A helical minibinder against a Microcystis DUF4760 protein

A lone tyrosine stood beside the long helical face that formed this site, where a stripe of aliphatic side chains ran between charged ones. The target was a DUF4760 domain-containing protein from Microcystis, and the binder a 90-residue helical minibinder. All structures and outcomes here came from a prediction model, and real binding may differ.

Target sequence: MKKAIREALRANIRTELTQIEGEVRRVVEDSILREMNTVIPAKTQIRFDLRIICNFWEKIYILLDNNLADKSILSEAFRDLYQQKYYQVCTKFLVYLSSREGEPNTAMSTHLNNLRNNETWQ

Starting binder: SMSPFEQALKLFIDLTNELVNNPELIESPDPALQAKGLSIFNSMVDTAKRLIKLAKDPKIKKHAKKILKHTKMARKDFIEQVAVIKAEQN

The predicted pose of the binder on its target:
């Protein structure tokens, strides 16, 4: 009887931790989407996988840093969009991932910080 | 730099991960581990209350309130489990 009660309580605790993790995920997603909605025009308000968004900007950095694309074209299309709007979103998401996974993504964080420098786009 | 809300959220995540990644904090009959587990639950409750206070958006505040509710339920069941373990030892 007491062993069964103890095991049921343990299972309940683990169920509640799972519920907590789900609600935390929703807080993170809604917080980031709210920030994106203030910087993305209303008609382009769509849900994005924030990891995909950060990967996109890192690819832009890689193209710039390795001279694999026309810098004047990329700068005209993307520089202000990143520096004024997406930098904050990506930085906050990377901090969240570092906290959750226990390991910082130092390479991506460095690359995304470098996109703040106007020299990167020249 | 992180806002006060983001700092509280990071702390809450770190505390939750400590319980998830160290099952002995929930399951052990050792009083020292039980005290540490309870301390983590208490810190989670306090931090969830800060999330609610700091949340400006109604949707985020609603989720923060659910976080507090589930955290209190988990803490209650943990305290009861500790009492059952102590009763088994007598």
């Amino acid at each position: 009887m007491k062993k069964a009660i103890r095991e049921a309580l343990r299972a309940n605790i683990r169920t509640e931790l799972t519920q907590i993790e789900g609600e935390v995920r929703r807080v993170v997603e809604d917080s980031i989407l709210r920030e994106m909605n203030t910087v993305i025009p209303a008609k382009t308000q769509i849900r994005f996988d924030l990891r995909i968004i950060c990967n996109f900007w890192e690819k832009i950095y890689i193209l710039l840093d390795n001279n694999l694309a026309d810098k004047s074209i990329l700068s005209e299309a993307f520089r202000d969009l990143y520096q004024q709007k997406y930098y904050q979103v990506c930085t906050k998401f990377l901090v969240y991932l570092s906290s959750r996974e226990g390991e910082p993504n130092t390479a991506m964080s460095t690359h995304l910080n470098n996109l703040r420098n106007n020299e990167t786009w020249q | 730099s992180m806002s006060p809300f983001e700092q509280a959220l990071k702390l809450f995540i770190d505390l939750t991960n400590e319980l998830v990644n160290n099952p002995e904090l929930i399951e052990s009959p050792d009083p020292a581990l039980q005290a540490k587990g309870l301390s983590i639950f208490n810190s989670m409750v306090d931090t969830a209350k800060r999330l609610i206070k700091l949340a400006k958006d109604p949707k985020i505040k609603k989720h923060a309130k659910k976080i507090l509710k589930h955290t209190k339920m988990a803490r209650k069941d943990f305290i009861e489990q500790v009492a059952v373990i102590k009763a088994e030892q007598n």

Every substitution was in the binder, and each mutant was compared with the parent, the best design up to that point.

Glu27Ile replaced a glutamate on the binder's second helix that lay against target Arg10 and formed a salt bridge with target Arg14. The calculation favored it, and it became the parent. Ile27 stayed against Arg10 and hydrogen-bonded to it through the backbone. Nonpolar contact along the arginine's stem may have been worth more than an exposed ion pair.

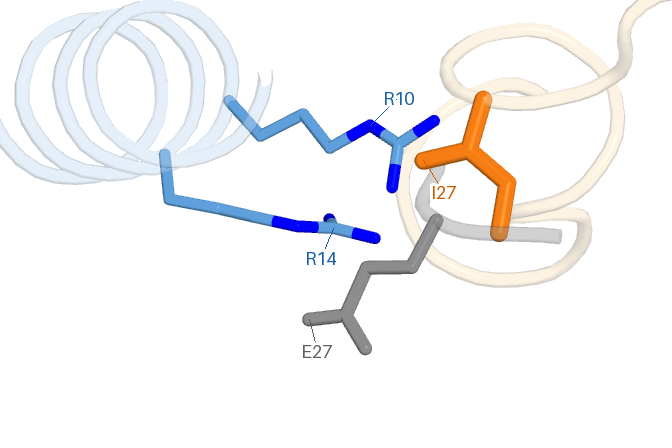
Glu27Ile beside target Arg10 and Arg14, with the old side chain gray, the new one orange and target residues blue. Dashes in these pictures mark polar contacts in a single prediction; the discussion ignores those that don't recur across predictions.

Asp57Ala trimmed a loop residue resting on target Arg34. Predicted affinity was essentially unchanged, and the parent stayed. Alanine still touched Arg34, so the carboxylate seemed dispensable.

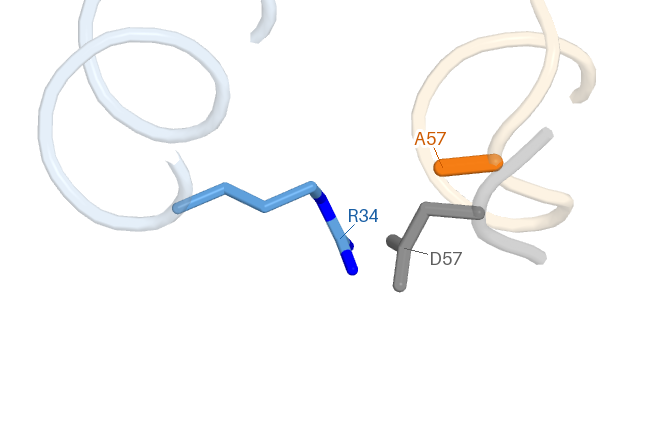
Asp57Ala beside target Arg34.

Phe41Asn and His63Phe came together. Phe41, on the third helix, grazed target Ile13, while His63, on the fourth, hydrogen-bonded to target Glu23 and lay across Arg26 and Val27. The pair was strongly disfavored by the calculation, which could no longer place the binder reliably. Phenylalanine could not supply that hydrogen bond, and asparagine may have weakened the binder's core, but the two effects were not separated.

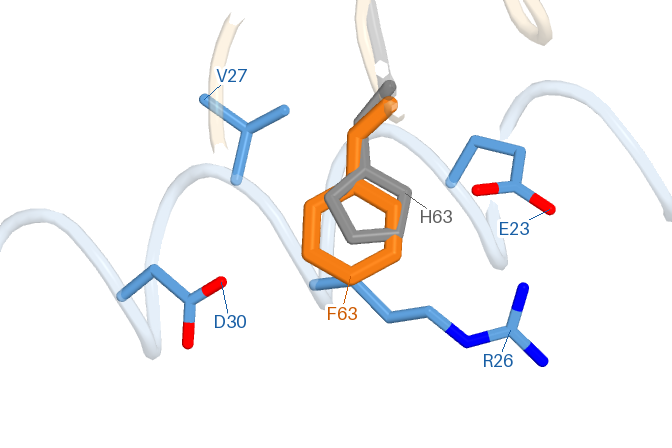
His63Phe with target Glu23, Arg26, Val27 and Asp30.

Glu6Lys reversed a charge on the first helix that had no consistent target partner in this parent. Predicted affinity was lower. Lys6 gained a salt bridge to target Glu35, so the contacts did not explain the loss.

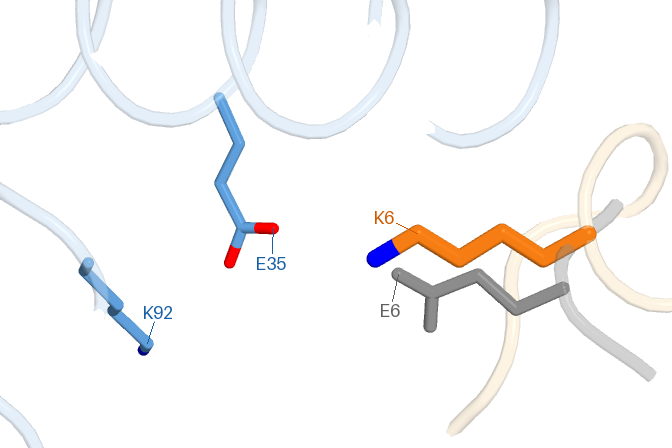
Glu6Lys with target Glu35 and Lys92.

The next mutant combined Val20Gln, at a residue brushing target Leu17 and Glu21, with Ile67Val, at one sitting on target Glu23 and Val24. The modelled interface improved, and both were carried forward. Gln20 just reached target Arg100, Val67 kept both neighbors, and binder His63 lost touch with target Val27. Glutamine may have suited the polar rim better, though neither change was tested alone.

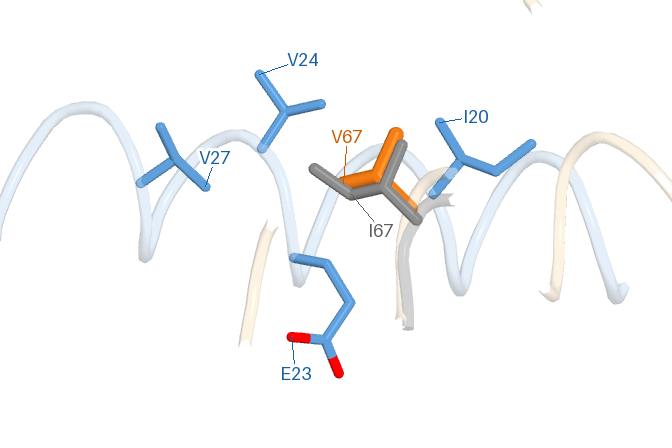
Ile67Val among target Ile20, Glu23, Val24 and Val27.

Leu9Phe, Ile27Thr, His70Phe and Asp77His followed as a set. On the target, Leu9 had covered Val27 and Val28, Ile27 had met Arg10, His70 had hydrogen-bonded to Glu16 beside Gln19 and Ile20, and Asp77 had touched Leu9 and Ile13. The calculation disfavored this mutant. Both phenylalanines spread onto further residues and Thr27 remained at Arg10, while the hydrogen bond to Glu16 passed from position 70 to His77. Losing the original bond or the nonpolar isoleucine may have outweighed the added contacts.

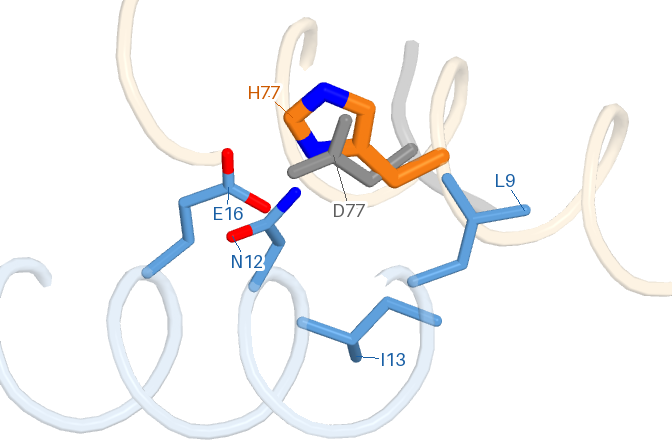
Asp77His with target Leu9, Asn12, Ile13 and Glu16.

Leu19Gln, Ile26Val, Ala74Val and Val84Ile altered residues that, respectively, skimmed target Leu17 and contacted target Ile13, Glu16 and Lys2. Predicted affinity fell. Gln19 changed little, Val26 nearly lost Ile13, and Val74 pressed against Ile13, Glu16 and Leu17. Ile84 moved to target Ile5 and Arg6 as binder Ile85 left Arg6. Crowding at 74 and thinner cover of Ile13 were both plausible causes.

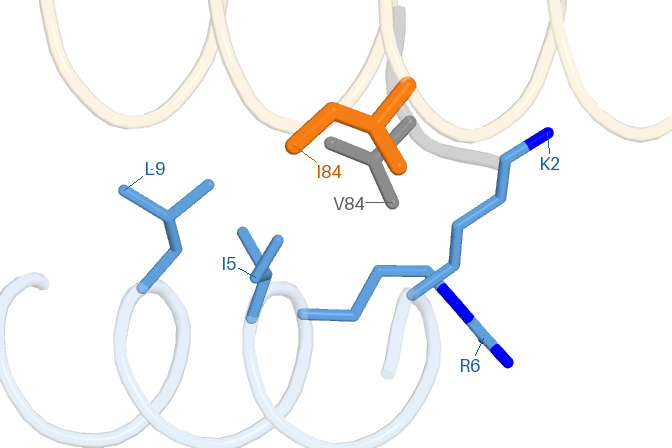
Val84Ile with target Lys2, Ile5, Arg6 and Leu9.

Thr71Ser removed a methyl group from a residue only marginally in contact with target Ile20. The calculation was indifferent, and the parent was retained. Serine made the same glancing contact, suggesting that the methyl did little.

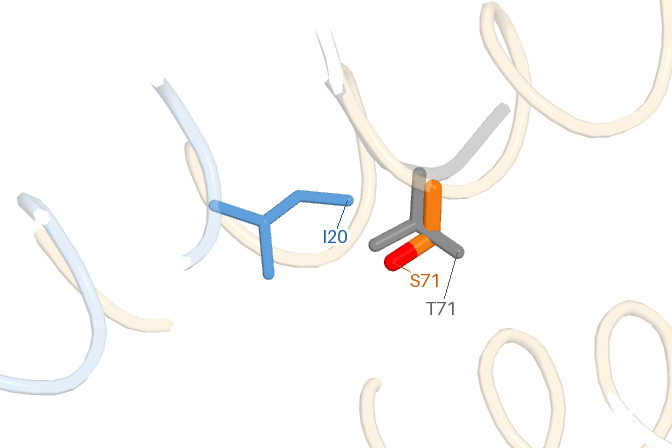
Thr71Ser beside target Ile20.

Lys66Arg, at a residue against target Glu23, was paired with Asp77Pro, at one against target Leu9 and Ile13. Predicted affinity held level, so neither was kept. Arg66 formed a salt bridge with Glu23 and Pro77 added target Asn12, while binder Glu6 lost a salt bridge to target Lys92. Gains and losses may have cancelled.

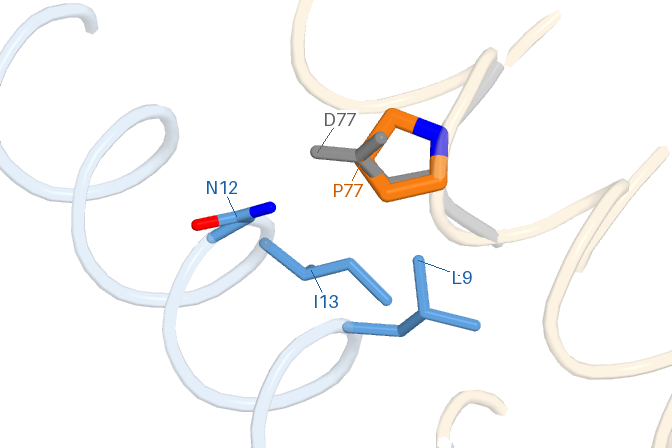
Asp77Pro with target Leu9, Asn12 and Ile13.

Thr71Val and Ala74Leu made two fourth-helix residues more hydrophobic, the first near target Ile20 and the second against target Glu16. The modelled interface deteriorated sharply. Val71 settled on Ile20, Leu74 contacted target Ile13, Glu16, Leu17 and Ile20, and binder Ile85 again left target Arg6. Leucine may have wedged the helices apart, although it was not tested alone.

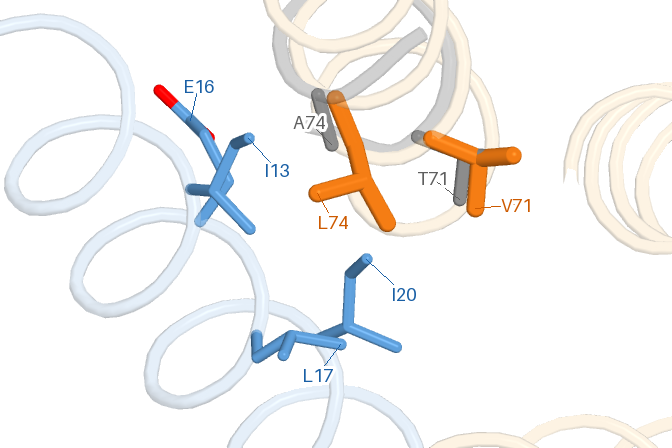
Ala74Leu and Thr71Val with target Ile13, Glu16, Leu17 and Ile20.

Asp57Trp, Ile60His, Met73Lys and Ala87Ser arrived in one mutant. On the target, Asp57 had formed a salt bridge with Arg34, Ile60 had met Asp30 and Ser31, Met73 had lain on Glu16, and Ala87 had scarcely reached Lys2. Predicted affinity was higher, and all four entered the parent. Trp57 lay against Arg34, His60 hydrogen-bonded to Asp30 and reached Val27, Lys73 stayed at Glu16, and Ser87 hydrogen-bonded to Lys2. Binder Gln20 also bonded to the backbone of target Arg100. Better polar matching probably helped, but this mutant could not apportion the credit.

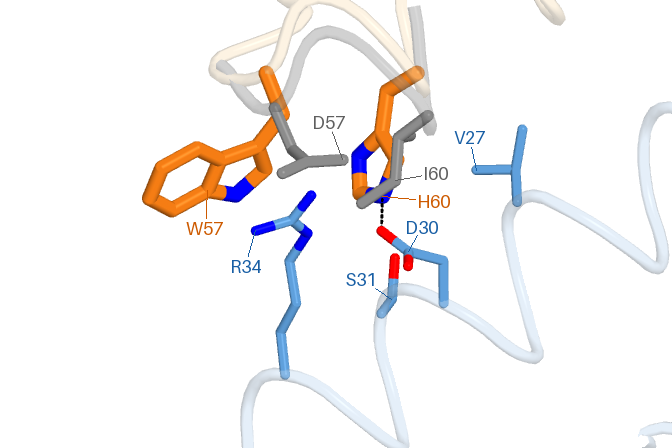
Ile60His and Asp57Trp with target Val27, Asp30, Ser31 and Arg34.

Leu9Ile and Ile13Val reshaped the first helix, where Leu9 covered target Val27 and Val28, and Ile13 touched target Val24 and Tyr96. Predicted affinity hardly moved, and the parent stood. Ile9 shifted to Val24 and Val13 to target Arg100, while hydrogen bonds to target Arg10 and the Arg100 backbone disappeared. This patch apparently tolerated some aliphatic repacking.

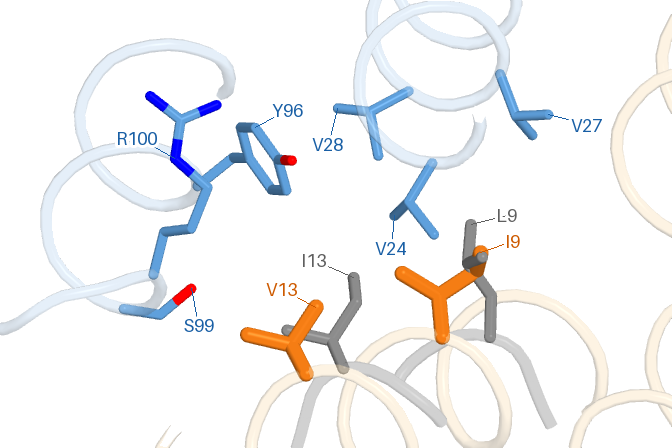
Ile13Val and Leu9Ile with target Val24, Val27, Val28, Tyr96, Ser99 and Arg100.

Ala74Glu changed only the alanine facing target Glu16. The calculation heavily disfavored it and found no dependable binding arrangement. Like-charge repulsion probably compounded a lack of room, since the valine and leucine tried here had also appeared in poorer mutants.

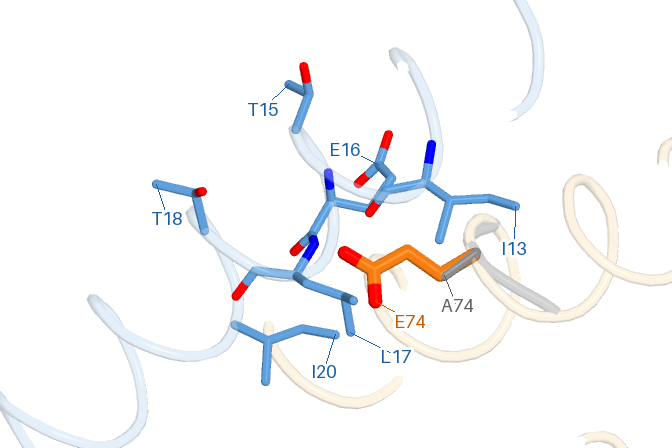
Ala74Glu laid onto the parent's pose, with target Ile13, Thr15, Glu16, Leu17, Thr18 and Ile20.

Thr71Leu enlarged the residue that skirted target Ile20. The modelled interface was about as good as before, and threonine stayed. Leu71 made fuller contact with Ile20, but binder Thr16 and Gln20 lost their hydrogen bonds to target Arg100. With serine also tolerated, this position seemed permissive.

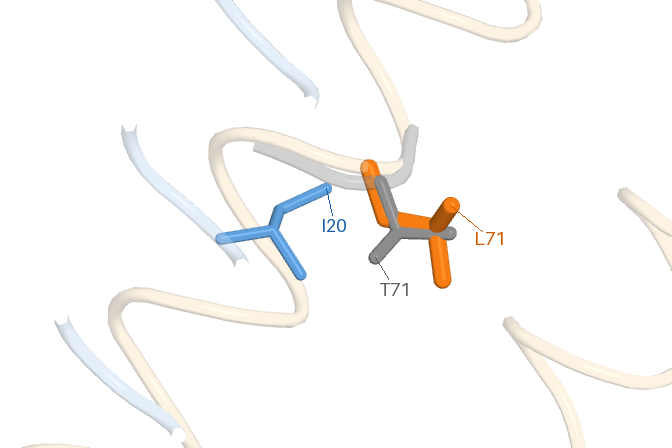
Thr71Leu beside target Ile20.

His60Ile restored the starting residue in place of a histidine that hydrogen-bonded to target Asp30 and touched Val27 and Ser31. Predicted affinity dropped. Isoleucine still met Asp30 and Ser31 but lost the hydrogen bond and Val27. This reversion isolated His60 as a contributor, most likely because it gave the aspartate a polar partner.

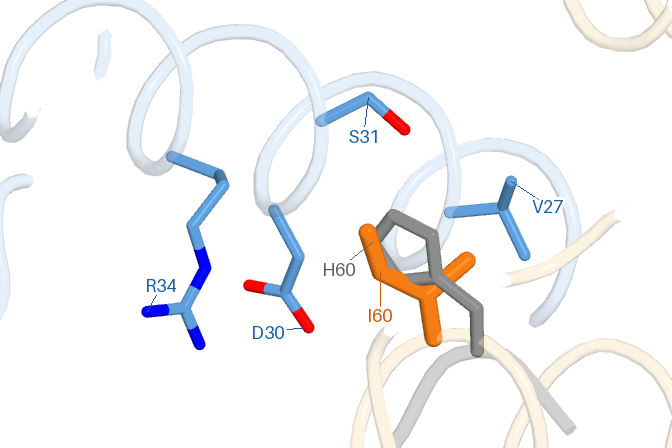
His60Ile with target Val27, Asp30, Ser31 and Arg34.

Glu88Asp shortened a residue that touched target Lys2 and Arg6 and formed a salt bridge with the latter. The calculation showed no clear preference, so glutamate remained. Aspartate preserved the bridge, suggesting that either length would serve.

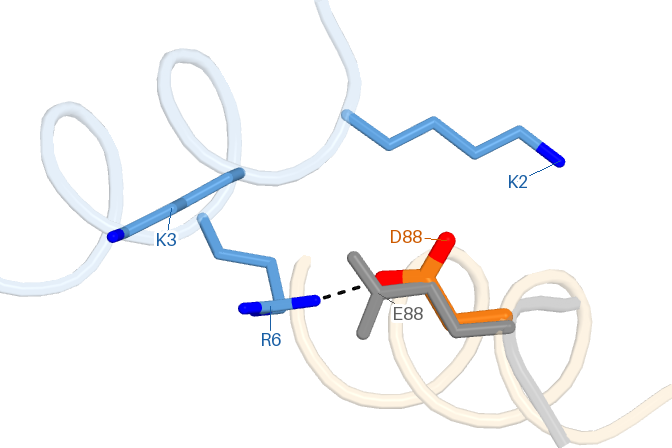
Glu88Asp with target Lys2, Lys3 and Arg6.

Ile27Ala, Ala74Thr, Ile85Val and Glu88His changed residues that engaged, respectively, target Arg10, Glu16, Arg6, and both Lys2 and Arg6. Predicted affinity was much lower. Ala27 and Val85 kept their partners, but His88 lost the salt bridge. Thr74 hydrogen-bonded to Glu16 and pushed against target Ile13 and Leu17, while binder Asp77 came close to Glu16's like charge. Bulk at 74 and the missing acid at 88 were both suspects.

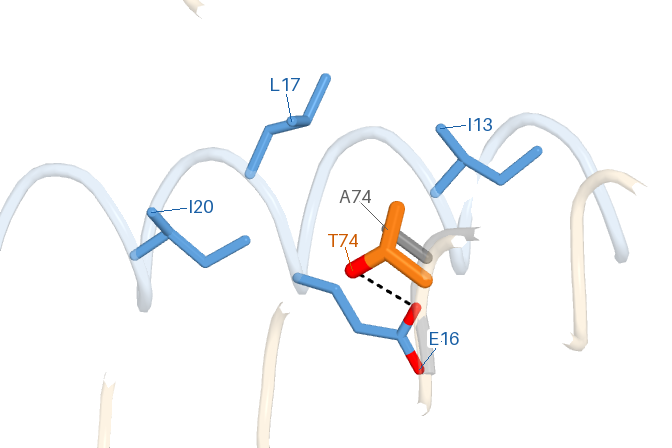
Ala74Thr with target Ile13, Glu16, Leu17 and Ile20.

The best design carried Val20Gln, Glu27Ile, Asp57Trp, Ile60His, Ile67Val, Met73Lys and Ala87Ser. The calculation favored it by a large margin over the start and modelled its interface with confidence.

Final binder: SMSPFEQALKLFIDLTNELQNNPELIISPDPALQAKGLSIFNSMVDTAKRLIKLAKWPKHKKHAKKVLKHTKKARKDFIEQVAVIKSEQN

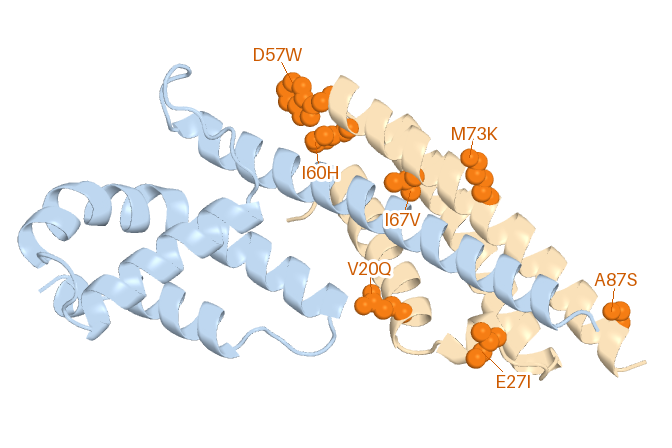
The final complex, with the target pale blue, the binder pale orange and side chains differing from the start as orange spheres.

Overall, the predictions favored nonpolar cover of the target's aliphatic stripe, with polar partners along its edges. Binder Phe5, Leu9, Phe12 and Ile13 covered target Ile20, Val24, Val27 and Val28, binder Ile26 met target Ile13, and isoleucine was preferred to glutamate at 27, against target Arg10. Binder histidines at 60, 63 and 70 hydrogen-bonded to target Asp30, Glu23 and Glu16, with the evidence cleanest for His60. Either acid at 88 served target Arg6, and polar residues at 16, 17 and 20 engaged target Arg100. Position 71 was forgiving, but 74 appeared to need alanine, since every mutant with something larger there was disfavored. The predictions also argued against lysine at 6, hydrophobic replacements for the histidines, and treating extra contacts as gains in themselves.